Researcher: The target is the VapC45 PIN-like domain-containing protein from Streptomyces: MRGLPPLRLFLDRSTNGDDFVKGVKRLCPDTVSIGERYGVRAAENVGDETWLAETAAEGRICVGADKKILSSSRPTEIAAVLKHRARYLVYANNNLRTVDQLRIFNGLLPDIRELTGTPGPWAYTMSQHGLILTTREELEQRLIRAAERMGMRPQG

The starting design is a nanobody: EVQLQASGGGLVQAGGSLRLSCAASGRTESIYYVAWFRQAPGKEREFVTAIKWDGDRTSYTDSVKGRFTISRDNAKNTVYLEMNSLKPEDTAVYYCATTNYLAWTYVGREEIYNYWGQGTQVTVSS

Structure prediction before any mutation:
Amino acid sequence: MRGLPPLRLFLDRSTNGDDFVKGVKRLCPDTVSIGERYGVRAAENVGDETWLAETAAEGRICVGADKKILSSSRPTEIAAVLKHRARYLVYANNNLRTVDQLRIFNGLLPDIRELTGTPGPWAYTMSQHGLILTTREELEQRLIRAAERMGMRPQG
Amino acid sequence: EVQLQASGGGLVQAGGSLRLSCAASGRTESIYYVAWFRQAPGKEREFVTAIKWDGDRTSYTDSVKGRFTISRDNAKNTVYLEMNSLKPEDTAVYYCATTNYLAWTYVGREEIYNYWGQGTQVTVSS
Repeated sequence: MRGLPPLRLFLDRSTNGDDFVKGVKRLCPDTVSIGERYGVRAAENVGDETWLAETAAEGRICVGADKKILSSSRPTEIAAVLKHRARYLVYANNNLRTVDQLRIFNGLLPDIRELTGTPGPWAYTMSQHGLILTTREELEQRLIRAAERMGMRPQG
Repeated sequence: EVQLQASGGGLVQAGGSLRLSCAASGRTESIYYVAWFRQAPGKEREFVTAIKWDGDRTSYTDSVKGRFTISRDNAKNTVYLEMNSLKPEDTAVYYCATTNYLAWTYVGREEIYNYWGQGTQVTVSS
């Protein structure tokens, strides 16, 4: 069968710990963390628009462990994902030990590699049970709900 | 909100054949995989076979390879399990189940399946 694009990852601030980064790189060598990309100090303050735009342009799938990152409480993050057609894997449980995070990632790695052929925007919630899709349409609805809560129209 | 209806079980002699059906209704657009599990008396429920809803990929437990065939008819929202060369150890209640998890690596794990049909009894006599 025709080959899929290679898996390339970006690890956001919530997945930037040394042990996790090293573990993911053993499984997917073309992985970069936000601390490596921008430097440890600057990474704390880099805006989401900036790194989402750059990582999407490089064809990287983002990884995070903060389940609220694409919730309706974070409309600017959702808007940036939609605008740049970013692709995101987010752990369902914020409180996993690194060993459990790596076990889940390793077990799903074949399924994750198949996702390289699927253009964004999308998000999958990642757990020991598998990957649950959040579609572009659902992300758009979350953005609309955020605007309704604040009495504002969502920005496109 | 997927409903599954399994049917086609019965009594058959060893060496015989049966075809089970699993008809899906409701929000079938969310189905990624359909699987058959079975549970013999006094044993844990075990994976038998699965098929991707929209693809050709299938998986079989070793003890049924070459004897059982899973297939789908998406126009009828139905998955079939053709069981040939049946053995007494195939005697069990057979369940179909679906999942909306993308997790082919975990396809044999019953905990990924969110919707389960009622079982249908298969009894293979010698």

How does it sit?

Modeller: All structures and binding effects here are computed, not measured. Numbering is sequential along each chain. In CDR3, Y101, L102, Y106 and I112 cover a target patch including L108, L115, Y124 and H129 through I132, while W104 and T105 hydrogen-bond to target D111. In CDR2, K52 and R57 form salt bridges with target E114.

Researcher: What does L102F/T105V do? L102 packs against target L115, Y124 and L131, and T105 hydrogen-bonds to G107 and D111.

Modeller: This variant is a better predicted binder and becomes the best design so far. F102 keeps a backbone hydrogen bond with target L131 and also reaches D111 and E114. V105 rests against L108, P110 and D111, bonding to D111 through its backbone. Fuller nonpolar packing may explain the gain, though neither substitution is isolated.

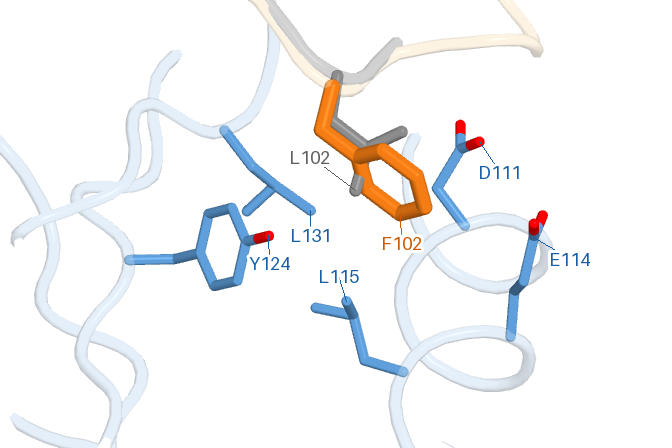
L102F beside target D111, E114, L115, Y124 and L131, with the old side chain gray, the new one orange and target residues blue. These views use one predicted model apiece and draw its polar contacts as dashes; the description keeps to bonds found in a majority of the models.

Researcher: And N100V/W104S? N100 grazes target L131 and I132, and W104's backbone bonds to D111.

Modeller: Predicted binding is about the same, so neither is kept. V100 packs against target I132 and S104 adds a hydrogen bond to D111, but binder K52 loses its salt bridge. These changes may cancel out.

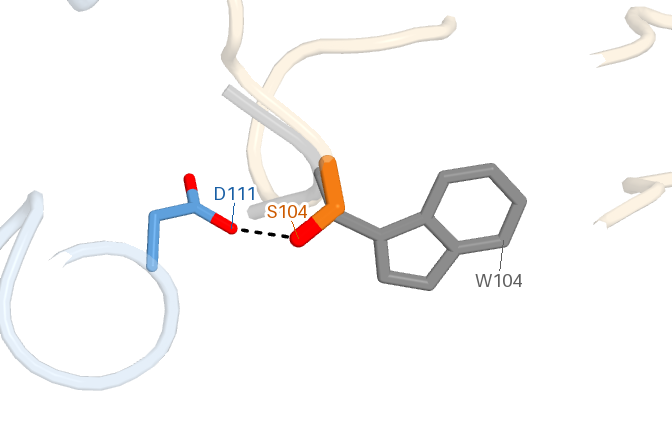
W104S beside target D111.

Researcher: What about Y32F/F102Y? Y32, in CDR1, brushes target Y124 and L133, and F102 lies between D111, E114, L115, Y124 and L131.

Modeller: The pair is predicted to improve binding and carries forward. F32 packs against target L133, while Y102 keeps the ring's contacts and adds a hydrogen bond to E114. Either could be responsible.

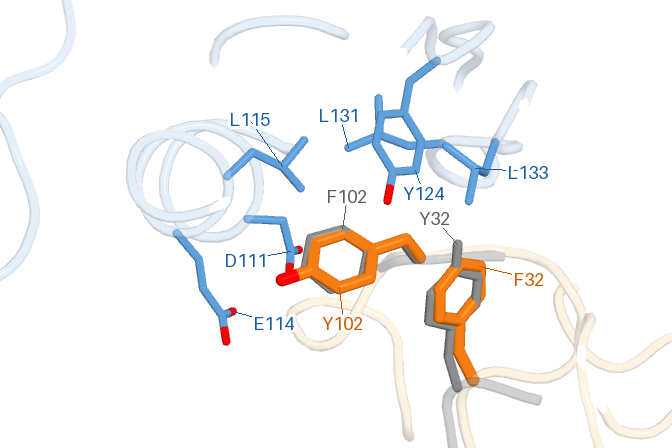
Y32F and F102Y with target D111, E114, L115, Y124, L131 and L133.

Researcher: Y101 covers target H129, G130 and I132, and binder E111 just reaches H129. How does Y101S/E111T fare?

Modeller: It is expected to be a weaker binder and is dropped. S101 hydrogen-bonds to the backbone of target H129 and L131 but gives up the ring's packing. T111 makes no lasting contact, and Y102 loses target Y124. The new bonds may not repay the lost packing.

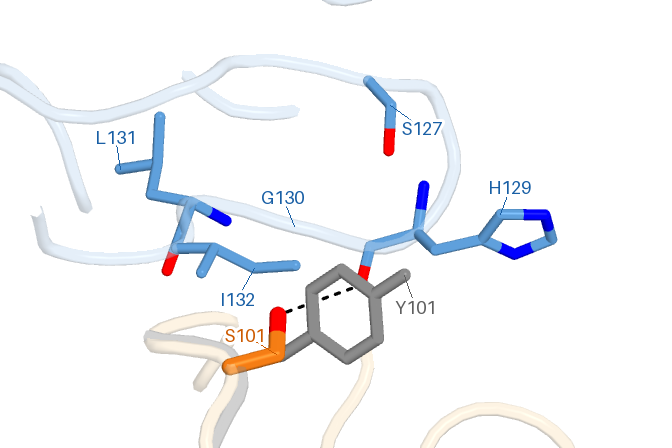
Y101S near target H129, G130, L131 and I132.

Researcher: And N100R/A103P? N100 skims target L131 and I132, and A103 lightly touches L108, D111, H129 and G130.

Modeller: This is a far poorer predicted binder, with no reliable placement on the target. Arginine may be too bulky, or proline may distort the loop.

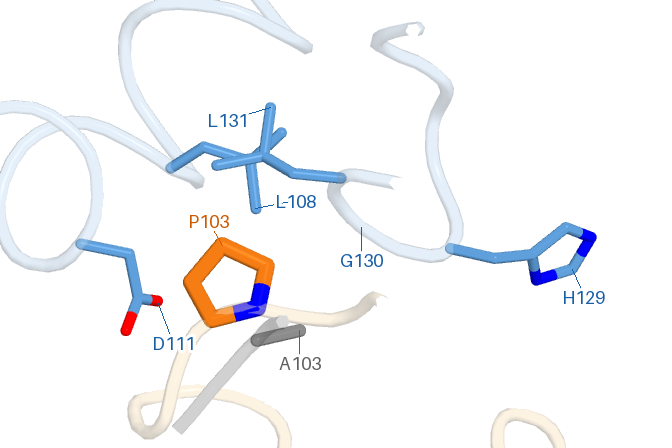
A103P laid onto the earlier design's pose, near target L108, D111, H129, G130 and L131.

Researcher: What about V105I alone? V105 sits against target L108, P110 and D111.

Modeller: That is predicted to impair binding severely, and the binding position becomes uncertain. Isoleucine adds just one carbon, which suggests a tight fit against this helix.

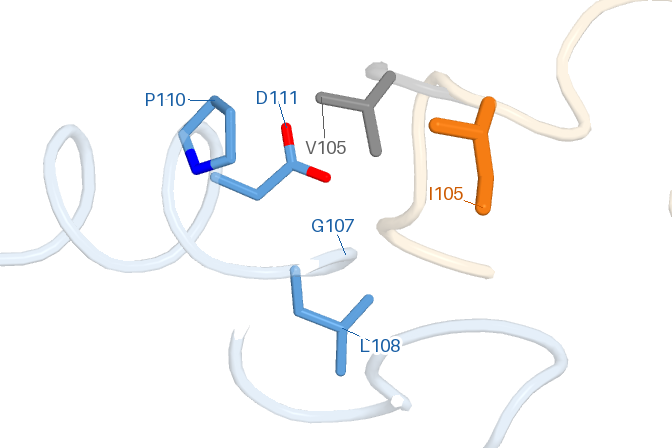
V105I beside target G107, L108, P110 and D111.

Researcher: And Y33L/V105F? Y33, in CDR1, grazes target D111, and V105 lies on that helix.

Modeller: The variant is expected to be a much weaker binder, and no dependable complex emerges. Crowding at 105 would fit the isoleucine result, though Y33L may contribute.

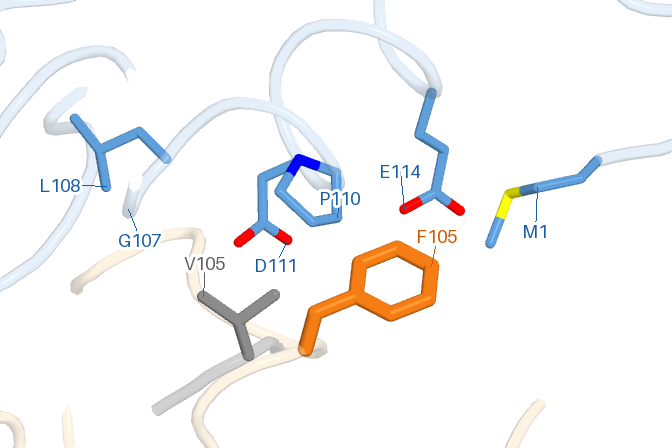
V105F near target G107, L108, P110 and D111.

Researcher: What does K52R/Y101L do? K52 pairs with target E114, and Y101 covers H129, G130 and I132.

Modeller: It is a poorer predicted binder and is set aside. R52 preserves the salt bridge, while L101 packs on target G130 and I132 but misses H129. That lost contact may matter.

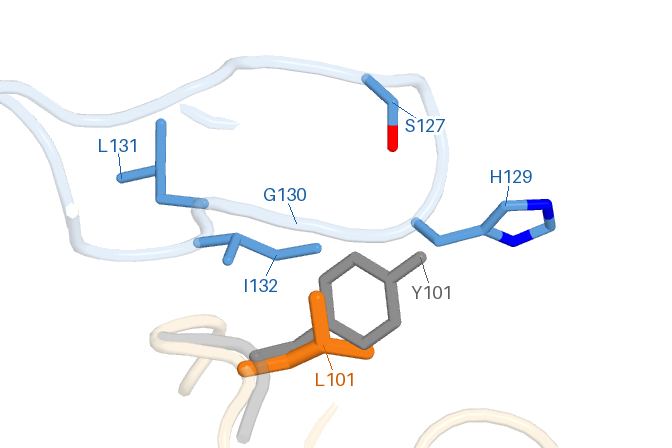
Y101L near target H129, G130, L131 and I132.

Researcher: And A103L/W104F? A103 sits lightly between target L108, D111, H129 and G130, and W104's backbone bonds to D111.

Modeller: Together they are predicted to impair binding greatly, leaving no trustworthy pose. Since an earlier variant tolerates serine at 104, crowding by L103 seems the likelier cause.

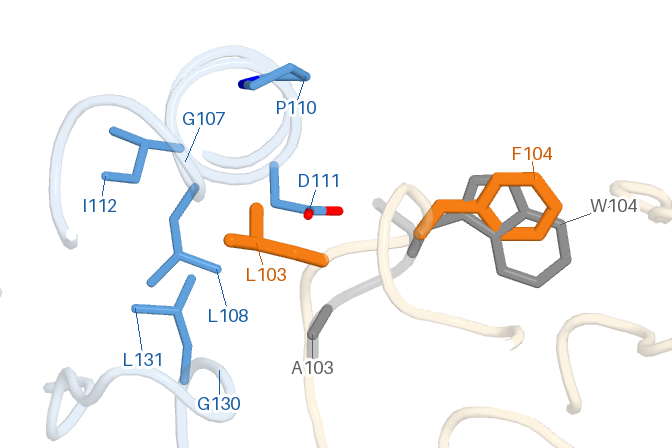
A103L and W104F laid onto the earlier design's pose, near target L108, P110, D111, G130 and L131.

Researcher: What about Y101N/Y102F? Y101 rests on target H129, G130 and I132, and Y102 hydrogen-bonds to E114.

Modeller: This is expected to be a stronger binder and is now the best design so far. N101 bonds to the backbone of target H129 and L131, as serine does, yet also packs on G130 and I132, as leucine does. F102 loses the E114 bond but keeps its packing. Binder A103 settles on target G130, and Y106 gains packing and a hydrogen bond at Q128. Asparagine's combination of roles may seat the loop better.

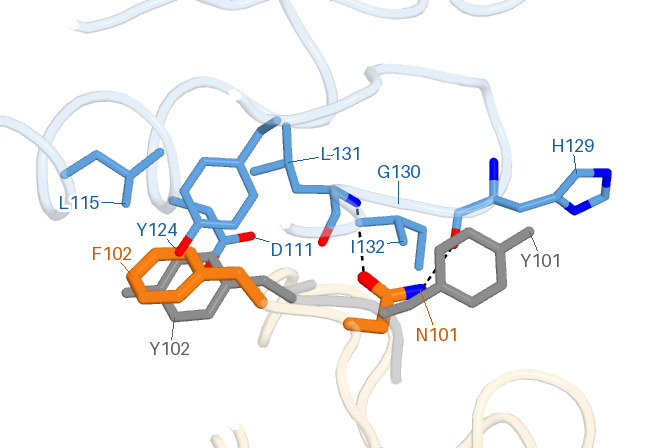
Y101N and Y102F with target D111, L115, Y124, H129, G130, L131 and I132.

Researcher: And F32Y/F102I? F32 contacts target L133, and F102 spans D111, E114, L115, Y124 and L131.

Modeller: The result is a far poorer predicted binder. Y32 only brushes target Y124 and L133, and I102 no longer reaches D111 or E114. The smaller side chain probably underfills the site.

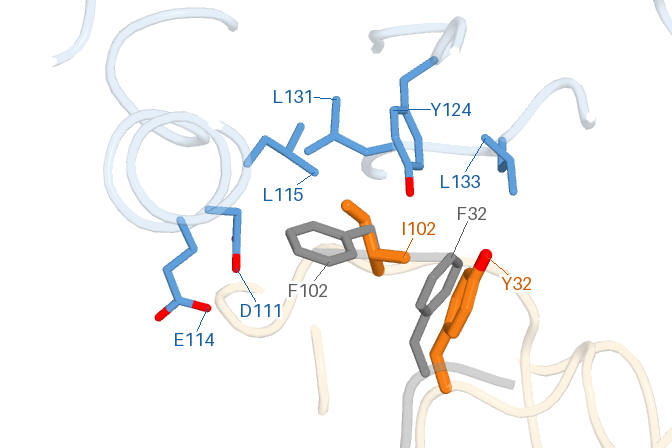
F32Y and F102I with target D111, E114, L115, Y124, L131 and L133.

Researcher: How about D54N/F102I? D54, in CDR2, has no persistent target contact, and F102 fills that same site.

Modeller: This too is expected to be a much weaker binder. N54 stays clear of the target, and I102 again misses D111 and E114. Binder N100 gains packing on target I132, but Y106 loses its bond to Q128. The shared F102I is the likely cause.

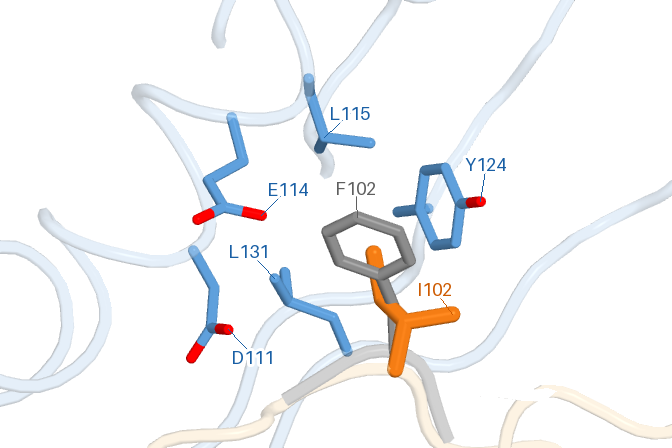
F102I among target D111, E114, L115, Y124 and L131.

Researcher: And F102L/A103S? F102's contacts are as before, and A103 rests on target G130.

Modeller: The pair is predicted to impair binding sharply. S103 keeps target G130 and adds a hydrogen bond to D111, but L102 loses D111 and E114. This again suggests that 102 needs a ring, though serine may share the blame.

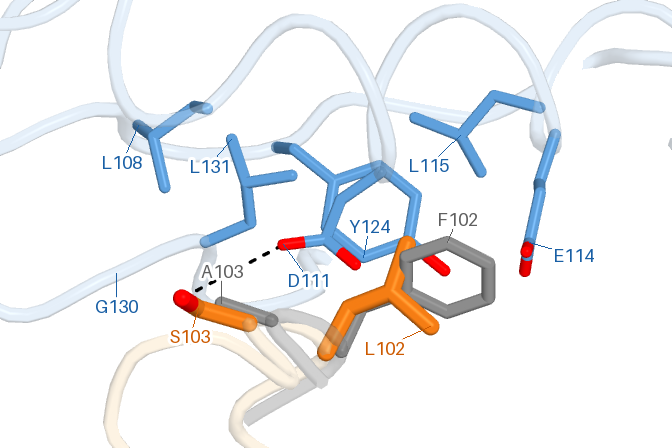
F102L and A103S with target D111, E114, L115, Y124, G130 and L131.

Researcher: What does F32L do alone? F32 packs against target L133.

Modeller: It is a better predicted binder and becomes the best design so far. L32 has no stable target contact, so the contacts don't explain the gain.

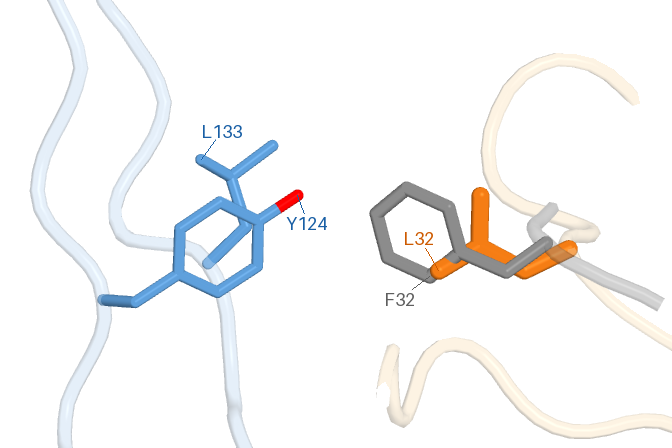
F32L near target Y124 and L133.

Researcher: And K52R/F102Y? K52 now only grazes target E114, and F102 still spans D111 to L131.

Modeller: The variant is expected to be a weaker binder and is not kept. R52 loses touch with the target, and Y102 packs like phenylalanine without bonding to E114. The hydroxyl may be an unpaired burden here, but K52R appears in both this and another poorer variant.

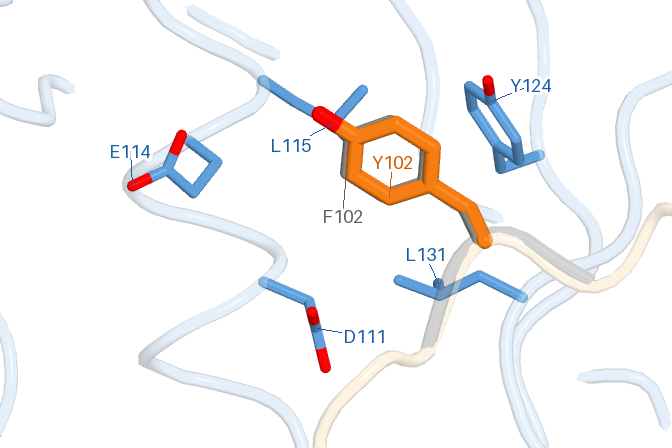
F102Y among target D111, E114, L115, Y124 and L131.

Researcher: What about N100H? N100 makes only slight contact with target L131 and I132.

Modeller: It is predicted to impair binding drastically, with no well-defined pose. Given that valine is tolerated, the ring may be too large for this part of the loop.

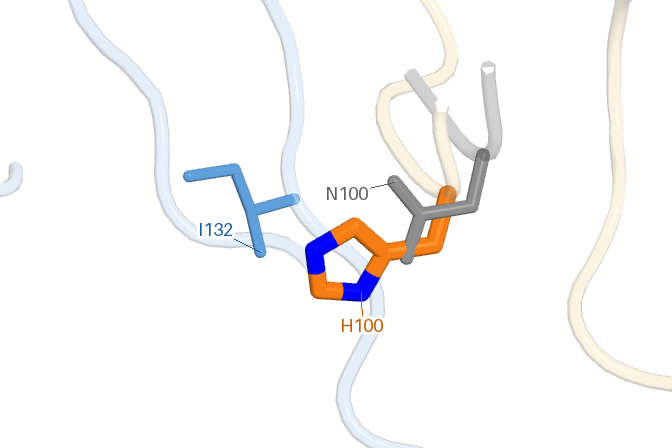
N100H beside target I132.

Researcher: And K52M/N100Y? K52 skims target E114, and N100 skims L131 and I132.

Modeller: This is a far poorer predicted binder, lacking a reliable placement. Bulk at 100 would fit the arginine and histidine variants, although losing the charge at 52 could also count.

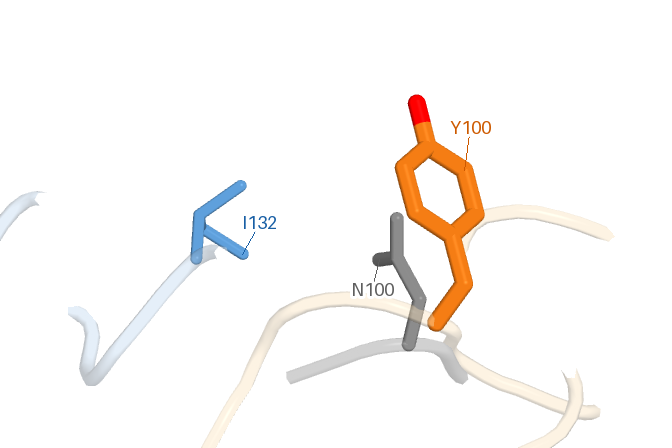
N100Y laid onto the earlier design's pose, beside target I132.

Researcher: Which design is best overall?

Modeller: Y32L/Y101N/L102F/T105V is a far better predicted binder than the start, with a confidently modelled interface. Its sequence is: EVQLQASGGGLVQAGGSLRLSCAASGRTESILYVAWFRQAPGKEREFVTAIKWDGDRTSYTDSVKGRFTISRDNAKNTVYLEMNSLKPEDTAVYYCATTNNFAWVYVGREEIYNYWGQGTQVTVSS

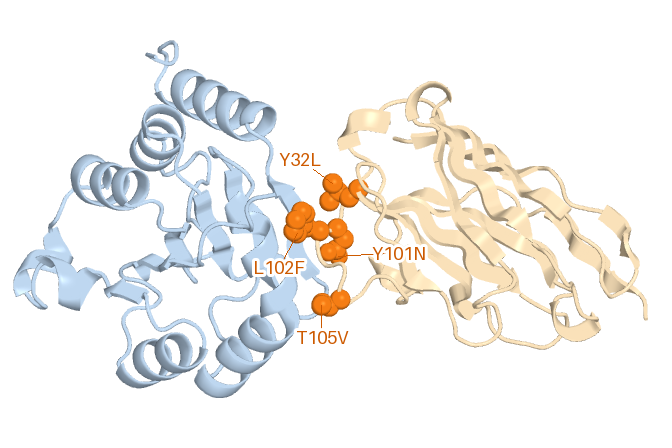
The final complex, with the target pale blue, the binder pale orange and side chains that differ from the start as orange spheres.

Researcher: What does this target want from a binder?

Modeller: The predictions favor an interface carried by CDR3 positions 101 to 106. Asparagine at 101 both packs and bonds to the target backbone at H129 and L131. An aromatic ring at 102, phenylalanine in the best design, reaches from target Y124 and L131 to D111 and E114. Alanine at 103 sits on target G130, the backbones of 104 and 105 bond to D111, and valine at 105 fits against P110. Y106 covers target L108 and Q128 through G130. Outside CDR3, leucine is favored at 32, for unclear reasons.

The predictions argue against bulky side chains at 100, anything larger than valine at 105, and leucine or isoleucine at 102. They also disfavor replacing A103, though that evidence comes only from paired substitutions.